The target is the JmjC domain of JmjC domain-containing histone demethylation protein 1 from Emericella nidulans.

Target sequence: VSQSKLGRLIRRPKIVRDLDLQDAVWPEELKAVGNFPKVQFYCLMSVADCYTDFHIDFGGSSVYYHILKGKKTFFFIPPKDKHLKKYEEWCNSPAQDYTFLGDQTKECYRVDLSEGDTMLIPSGWIHAVWTPENSLVIGGNFLTRLNYGMQIKIAKIEK

Starting minibinder sequence: GVTVEIIGDPSEESEKVYKKLKELLKDLDKNDPDFEEKLIEKLIEAFEILAKSGSKAIFKITVN

Predicted complex (target, then binder):
Amino acid sequence: VSQSKLGRLIRRPKIVRDLDLQDAVWPEELKAVGNFPKVQFYCLMSVADCYTDFHIDFGGSSVYYHILKGKKTFFFIPPKDKHLKKYEEWCNSPAQDYTFLGDQTKECYRVDLSEGDTMLIPSGWIHAVWTPENSLVIGGNFLTRLNYGMQIKIAKIEK
Amino acid sequence: GVTVEIIGDPSEESEKVYKKLKELLKDLDKNDPDFEEKLIEKLIEAFEILAKSGSKAIFKITVN
Repeated sequence: VSQSKLGRLIRRPKIVRDLDLQDAVWPEELKAVGNFPKVQFYCLMSVADCYTDFHIDFGGSSVYYHILKGKKTFFFIPPKDKHLKKYEEWCNSPAQDYTFLGDQTKECYRVDLSEGDTMLIPSGWIHAVWTPENSLVIGGNFLTRLNYGMQIKIAKIEK
Repeated sequence: GVTVEIIGDPSEESEKVYKKLKELLKDLDKNDPDFEEKLIEKLIEAFEILAKSGSKAIFKITVN
């Protein structure tokens, strides 16, 4: 798959390959326990002005995003314990729908992506996404051994 | 297989787009030696369909 036309059009970030290789000291062990990373490719098509509110990807998975067309604006909150606590409270709040979580944390970073950009979102990073223009995005979610602790924290919040 | 999900906007326009995308993608076969090339062509066509529509939904296309 890495040598296919799709693979050539959509490059996985070097950090994703390096993390897989760093964890490769244990690829057989991951496979042997049946818990090895499962990368599922998908495409997201969004019209301008779409907004996805703050979330953490399911199961604390990491994800890469590659912008084939258009633009995306991300708002990121790092997964410090104090921010995860606020995120959990926000998720359970009746005021969630009219509250911008980024105003309630002292850290919230804006990242603007354009056509050709690739970004890695590590496990546990809280993010919201605004689509400034019609966009076509190729993504892939994955789990690594380096992120087991964060994945457990996120699983508890998702209960 | 290939699945299509609508995220948001339960409008008639979004439903029309969904039906068009399902029809466009239904014959893709992962075992086809040209699958990836055909998938890319279909995704670009799907994007143009969405861009010309009145839909406000996000469409997620997953290769299973």

Nothing here is measured: every structure is modelled, and every effect on binding is a judgment computed from the modelled interface.

## Mutant 1: Leu21Phe

Leu21Phe sharply lowers predicted affinity. Leu21 sits in the binder's first helix and has no lasting contact with the target, yet the mutant cannot be placed reliably. The larger ring may disturb the binder's own packing, but the contacts offer no explanation.

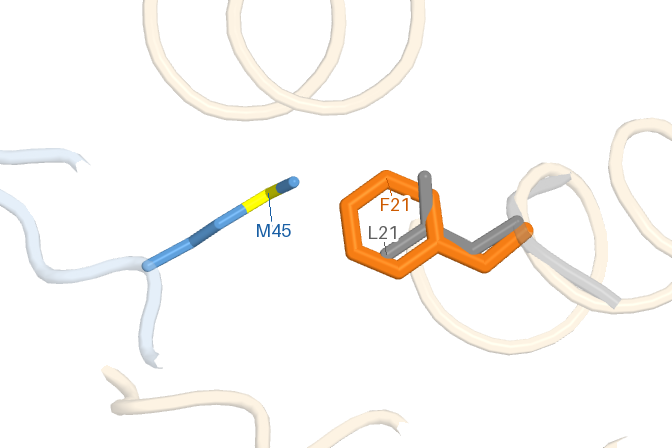
Leu21Phe overlaid on the parent pose near Met45, with the old side chain gray, the new one orange and target residues blue. In every panel, a dashed line is a polar contact in that particular model; the text goes by what most predictions agree on, which may be fewer bonds.

## Mutant 2: Phe47Tyr

The calculation strongly disfavors Phe47Tyr. From the binder's second helix, Phe47 rests against target Met45, Lys69, Asn134, Ser135 and Leu136. Tyrosine adds only a hydroxyl, yet the complex becomes uncertain, suggesting that the site lacks room or a hydrogen-bond partner for it.

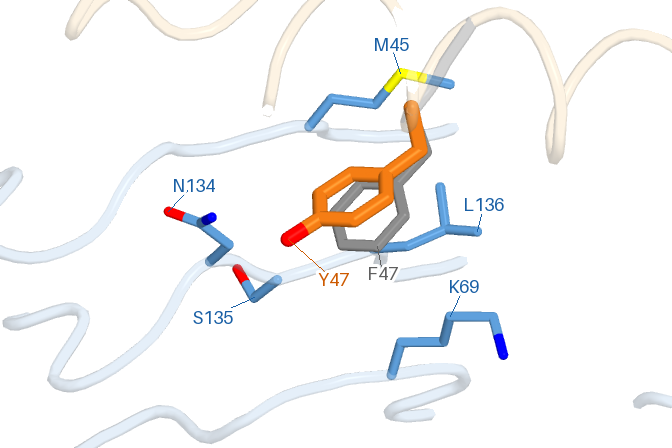
Phe47Tyr overlaid on the parent pose, with target Met45, Lys69, Asn134, Ser135 and Leu136.

## Mutant 3: Val63Ser

With Val63Ser, predicted binding is greatly reduced. Val63, at the end of the binder's second strand, forms a backbone hydrogen bond with target Phe41, and the mutant has no dependable binding mode. Serine could make the same bond, so the loss of a nonpolar side chain is a likelier cause.

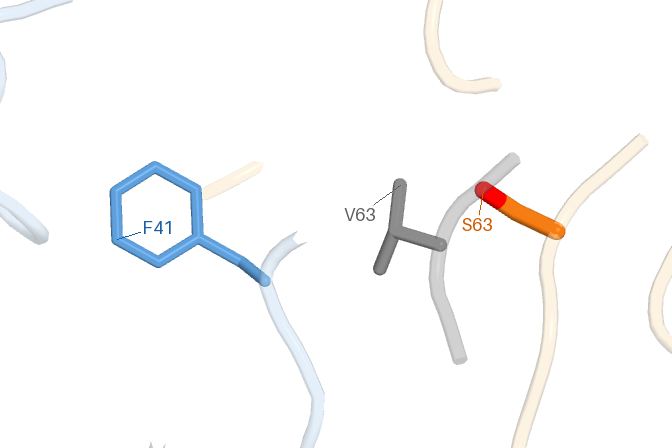
Val63Ser overlaid on the parent pose, with target Phe41.

## Mutant 4: Glu37Lys, Ile58Val

Together, Glu37Lys and Ile58Val raise predicted affinity. On the binder's second strand, Ile58 lies against target Ser46 and Cys50, whereas the shorter valine meets Leu44, a reasonable nonpolar partner. Position 37, in the second helix, reverses charge without steadily engaging the target in either form. Neither mutation can be credited alone, and both enter the parent sequence.

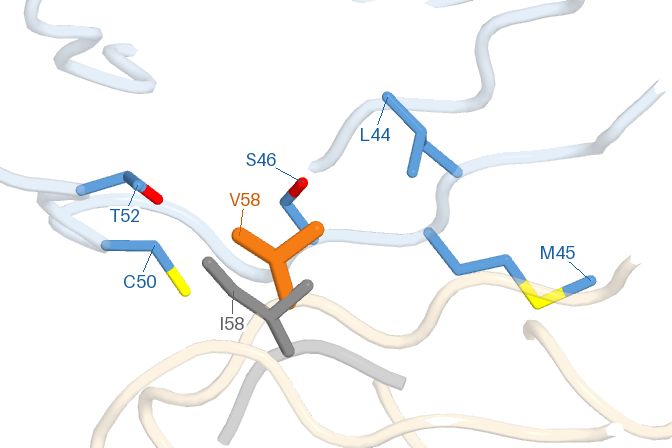
Ile58Val with target Leu44, Met45, Ser46, Cys50 and Thr52.

## Mutant 5: Val63Pro

Val63Pro leaves predicted binding essentially unchanged. The backbone hydrogen bond to target Phe41 disappears, and proline, which has no amide hydrogen, only grazes Gln40, Phe41 and Tyr42. That bond therefore seems dispensable, and the contrast with serine fits a preference for nonpolar character here. The parent sequence keeps valine.

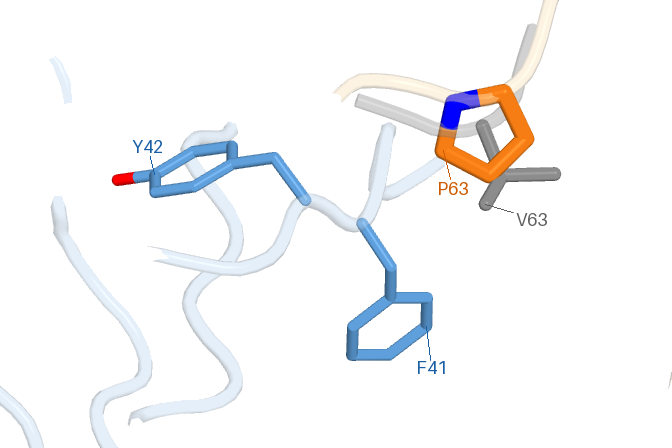
Val63Pro with target Phe41 and Tyr42.

## Mutant 6: Val58Ile, Lys60Arg, Val63Ile

Predicted affinity is lower with Val58Ile, Lys60Arg and Val63Ile, all on the binder's second strand. Ile58 leaves target Leu44 and returns to Ser46 and Cys50. Arg60 lies against target Tyr42 and Leu44 as lysine does, and Ile63 keeps the backbone bond to Phe41. The binder shifts, perhaps to accommodate the added bulk, but no single mutation can be blamed.

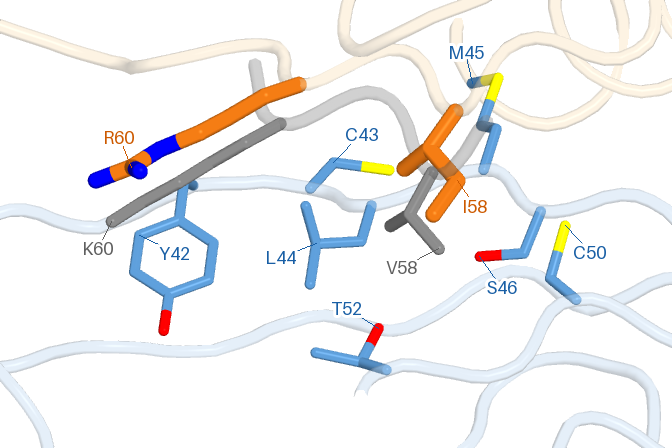
Lys60Arg and Val58Ile beside target Tyr42 through Ser46, Cys50 and Thr52.

## Mutant 7: Phe47Met, Phe59Trp

The pair Phe47Met and Phe59Trp is disfavored by the calculation. Met47 retains target Met45, Asn134 and Ser135 but loses Leu136, while Trp59 keeps the backbone bond to Met45 and adds side-chain contact with it. As the pose moves, binder Leu21 reaches Met45, Leu43 reaches Leu136, and Leu50 leaves Ser46. A flexible methionine may fill its site less well than a flat ring, though tryptophan could also be responsible.

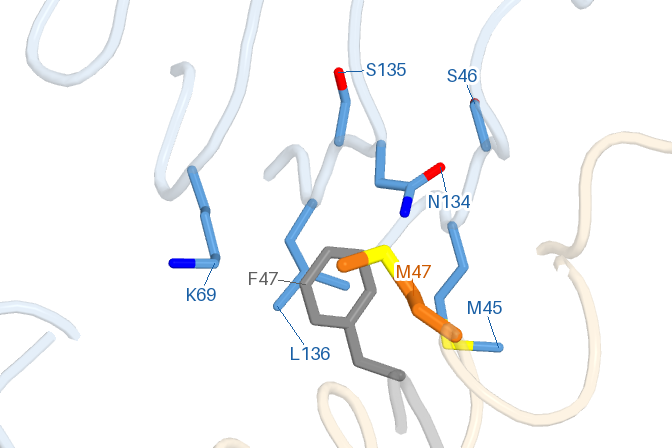
Phe47Met with target Met45, Ser46, Lys69 and Asn134 through Leu136.

## Mutant 8: Ala57Met

Ala57Met reduces predicted binding. In the loop before the binder's second strand, alanine only brushes target Met45, Ser46 and Cys50, whereas methionine lies against Val47 and forms a backbone hydrogen bond with it. Binder Lys56 gains target Asp49 and Cys50, but Val58 trades Leu44 for Ser46, and Leu50 loses Ser46. The rearrangement apparently costs more than the new contacts return.

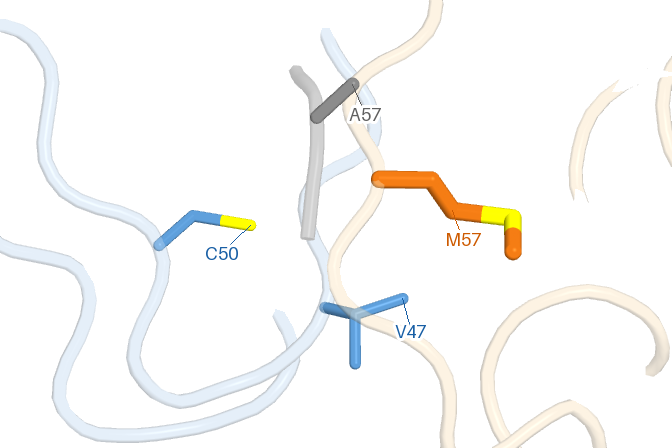
Ala57Met with target Val47 and Cys50.

## Mutant 9: Ser55Glu

Predicted affinity falls steeply with Ser55Glu. Ser55, in the same binder loop, has only marginal contact with target Val47, and the mutant has no reliable placement. A longer, charged side chain may suit that nonpolar neighbor poorly or alter the loop's shape.

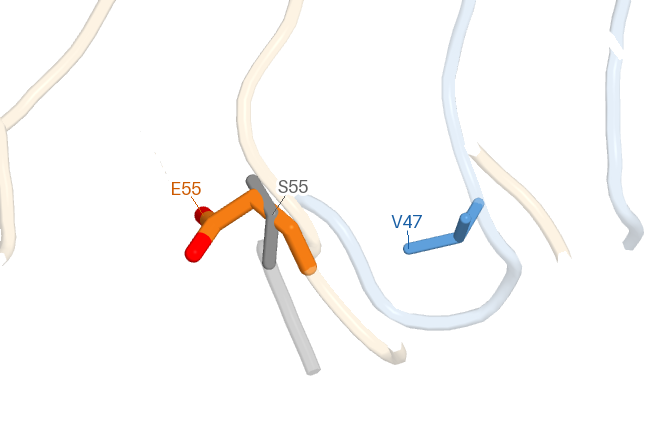
Ser55Glu overlaid on the parent pose, with target Val47.

## Mutant 10: Phe59Ile

Phe59Ile makes no appreciable difference to predicted binding. Both residues form the backbone hydrogen bond with target Met45, although in the mutant binder Leu50 loses target Ser46 and Val58 loses Leu44. Isoleucine is well suited to strands, and the ring appears unnecessary for this pairing. The parent sequence stays as it is.

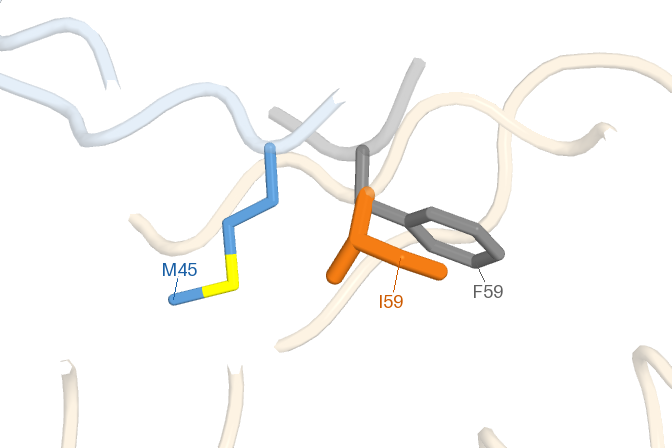
Phe59Ile with target Met45.

## Mutant 11: Phe47Met, Leu50Tyr, Val58Ile

Combining Phe47Met, Leu50Tyr and Val58Ile makes predicted affinity much lower. In the parent, Phe47 covers target Met45 and Asn134 through Leu136, Leu50 covers Met45 through Val47, and Val58 meets Leu44. The mutant yields no trustworthy complex. Reshaping these neighbors at once probably spoils the fit around the target strand, but their effects cannot be separated.

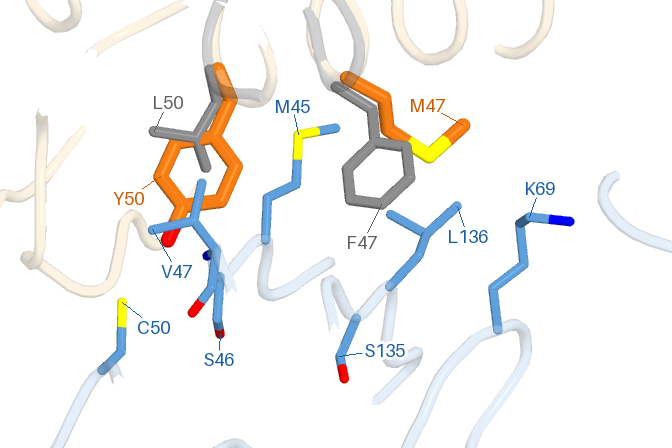
Phe47Met and Leu50Tyr overlaid on the parent pose, with target Met45 through Val47, Cys50, Lys69, Ser135 and Leu136.

## Mutant 12: Ala46Leu, Thr62Ser, Asn64Phe

With Ala46Leu, Thr62Ser and Asn64Phe, predicted binding is about the same. Leu46 touches target Met45 as alanine does. Ser62 gives up threonine's contact with target Gln40, while the terminal Phe64 finds nonpolar partners in Pro37 and Val39, where asparagine only skims Gln40. The pose shifts: binder Leu39 and Val63 settle against target Phe41, Val58 gains Ser46, and Phe47 leaves Met45. Gains and losses seem to cancel, and none of the mutations is kept.

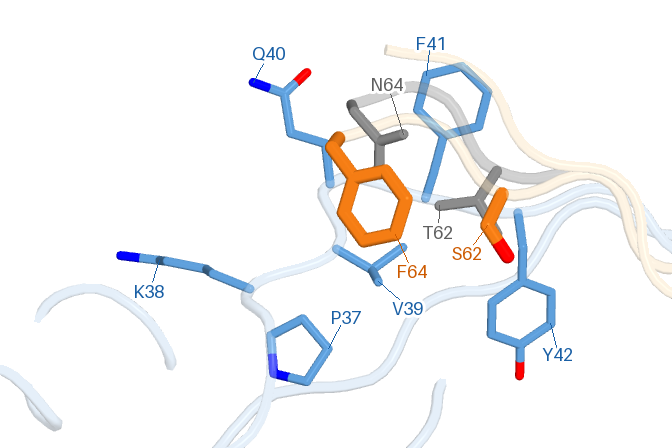
Thr62Ser and Asn64Phe beside target Pro37 through Tyr42.

## Mutant 13: Glu36Lys, Phe59Thr, Asn64Arg

The combination of Glu36Lys, Phe59Thr and Asn64Arg is heavily disfavored by the calculation. In the parent, helical Glu36 has no stable target contact, Phe59 pairs with the backbone of target Met45, and Asn64 just reaches Gln40. The mutant's placement is uncertain. Since isoleucine is tolerated at 59, the smaller, more polar threonine is a suspect, but so is the added positive charge.

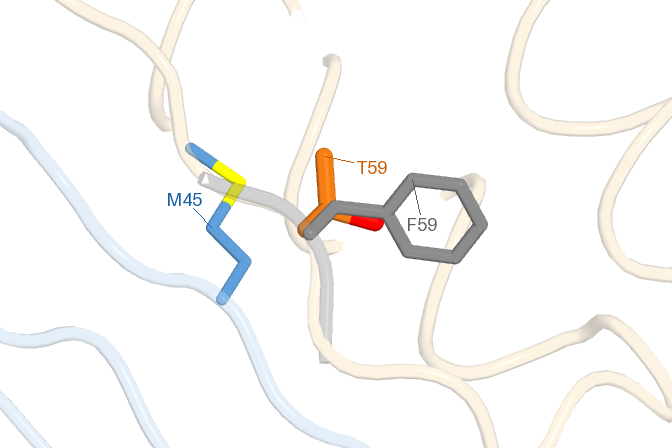
Phe59Thr with target Met45.

## Mutant 14: Lys60Glu

Lys60Glu causes a large drop in predicted affinity. Binder Lys60 lies across target Tyr42 and Leu44, and with glutamate no credible pose emerges. Lysine has no salt bridge here to lose, so its long hydrocarbon stem may be what matters. Glutamate would cover less surface and bring a carboxylate close to it.

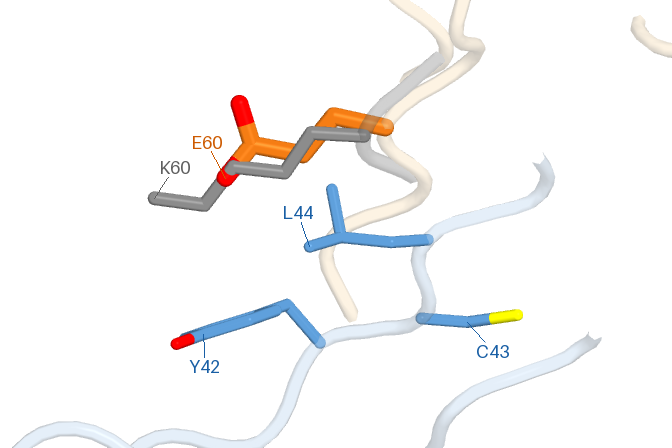
Lys60Glu with target Tyr42, Cys43 and Leu44.

## Mutant 15: Ile7Leu, Leu39Val, Lys56Gly

Predicted binding is severely reduced by Ile7Leu, Leu39Val and Lys56Gly. In the parent, the loop residues Ile7 and Lys56 only skirt the target, near Leu44 and Thr52 and near Val47 through Cys50 respectively, and helical Leu39 has no consistent contact. These light contacts do not explain why the mutant cannot be placed. Altered internal packing or a looser loop might.

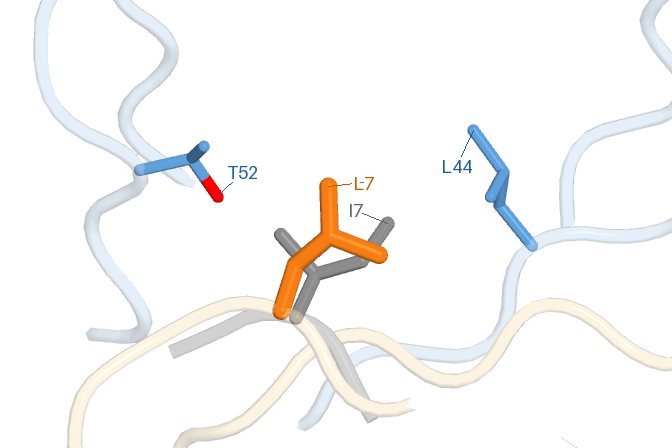
Ile7Leu overlaid on the parent pose, with target Leu44 and Thr52.

## Mutant 16: Ala57Met, Val58Gln, Val63Pro

Predicted affinity is higher with Ala57Met, Val58Gln and Val63Pro. Met57 again lies against target Val47 and bonds to its backbone. Gln58 exchanges valine's contact with target Leu44 for packing and a hydrogen bond with Ser46. Pro63 replaces the backbone bond to target Phe41 with one to Gln40, while resting on the Phe41 ring. In the shifted pose, binder Leu43 gains target Leu136, Lys56 gains Asp49, and Phe47 leaves Met45.

Alone, Met57 is disfavored and Pro63 is neutral. Glutamine may suit the polar Ser46, toward which position 58 also turns with Met57 alone, but it is never tested separately. All three mutations join the parent sequence.

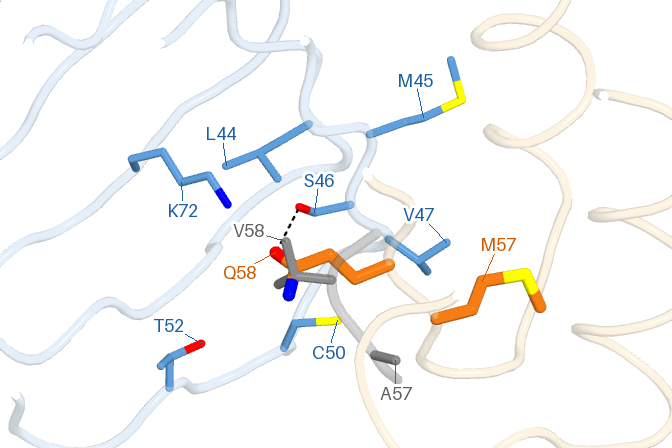
Val58Gln and Ala57Met with target Leu44 through Val47, Cys50, Thr52 and Lys72.

## Mutant 17: Phe59Ile

On the new parent, Phe59Ile leaves predicted binding effectively level. The backbone bond to target Met45 persists. Binder Phe47 regains Met45, Lys56 hydrogen-bonds to the backbone of target Asp49, and Gln58 reaches Cys50, while Leu43 loses Leu136. Either large nonpolar residue seems to serve, and phenylalanine stays.

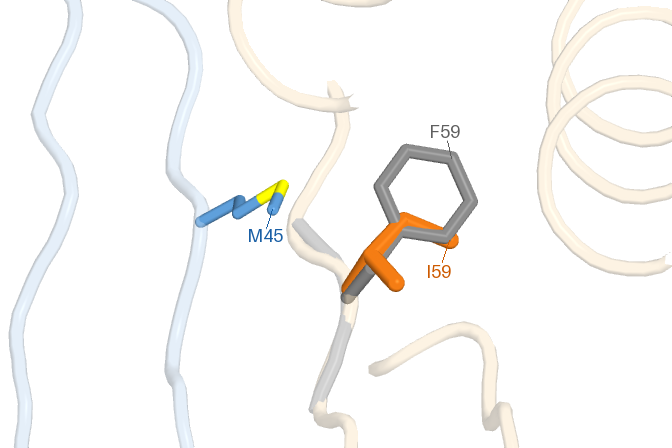
Phe59Ile with target Met45.

## Mutant 18: Leu43Tyr

Leu43Tyr improves predicted binding. From the binder's second helix, leucine contacts target Cys43, Met45 and Leu136. Tyrosine keeps Cys43 and Met45 and reaches Ile138 in place of Leu136. Its longer, flat side chain plausibly covers this nonpolar face of the target's sheet more fully, and no hydrogen bond to the target is evident. Tyr43 becomes part of the parent sequence.

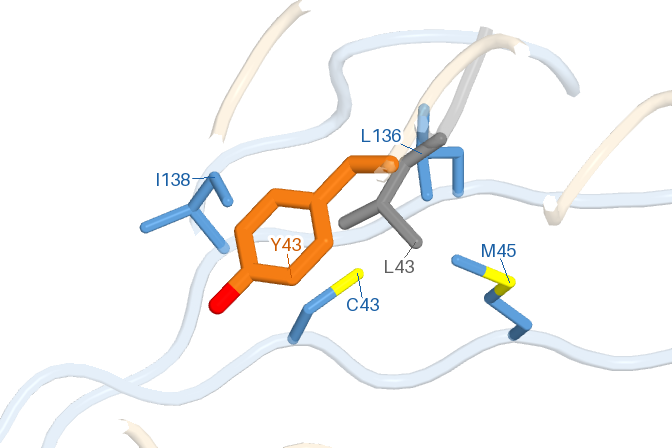
Leu43Tyr with target Cys43, Met45, Leu136 and Ile138.

## Mutant 19: Ala51Lys

Ala51Lys gives a much lower predicted affinity. Ala51, in the binder's second helix, grazes target Asn134, whereas lysine makes no sustained contact. Binder Tyr43 gains target Leu136, and Ile44 loses Lys69. A long, charged side chain may unsettle how the helix sits, although these small changes hardly account for so large an effect.

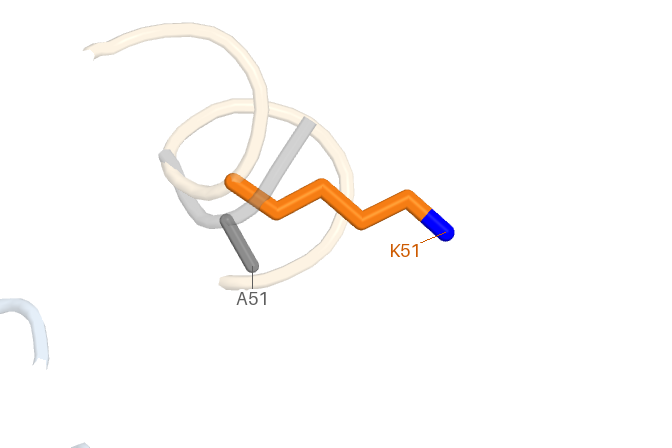
Ala51Lys, with the parent binder overlaid on the mutant's pose and no target residue close enough to draw.

## What the target wants

The best design is mutant 18, which carries Glu37Lys, Leu43Tyr, Ala57Met, Ile58Gln and Val63Pro. Its predicted binding is far better than that of the starting design, and its interface is modelled with confidence.

Final sequence: GVTVEIIGDPSEESEKVYKKLKELLKDLDKNDPDFEKKLIEKYIEAFEILAKSGSKMQFKITPN

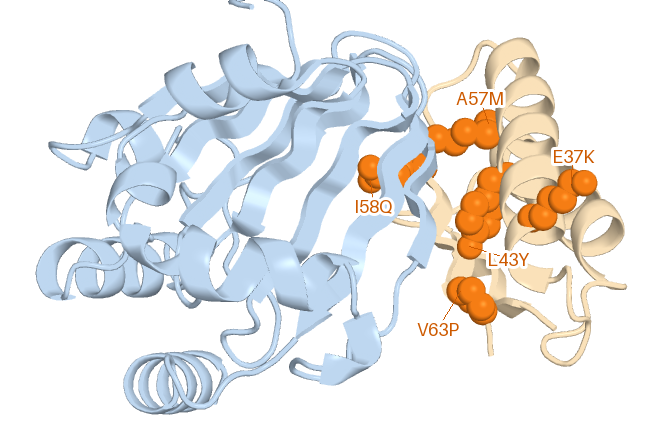
The final complex, with the target pale blue, the binder pale orange and side chains that differ from the start as orange spheres.

The predictions favor a binder that pairs a strand with the target segment from Gln40 to Val47. Binder Met57, Phe59, Ile61 and Pro63 make backbone hydrogen bonds to target Val47, Met45, Cys43 and Gln40 respectively. Position 59 accepts phenylalanine or isoleucine, and position 63 valine or proline. Between them, the calculation prefers a long lysine at 60 over target Tyr42 and Leu44. Gln58 bonding to target Ser46 is favored in company with Met57 and Pro63, and binder Lys56 adds a salt bridge to target Asp49.

The binder's second helix supplies the nonpolar cover. The predictions favor tyrosine at 43 against target Cys43, Met45 and Ile138, and phenylalanine at 47 against Lys69 and Asn134 through Leu136. Binder Ala46, Leu50 and Ile61 also surround target Met45, and Ile44 meets Lys69.

The clearest changes to avoid, on these predictions, are tyrosine at binder position 47, serine at 63, glutamate at 55 or 60, lysine at 51 and phenylalanine at 21. Positions with little target contact can still be sensitive, and added contacts do not by themselves raise predicted affinity.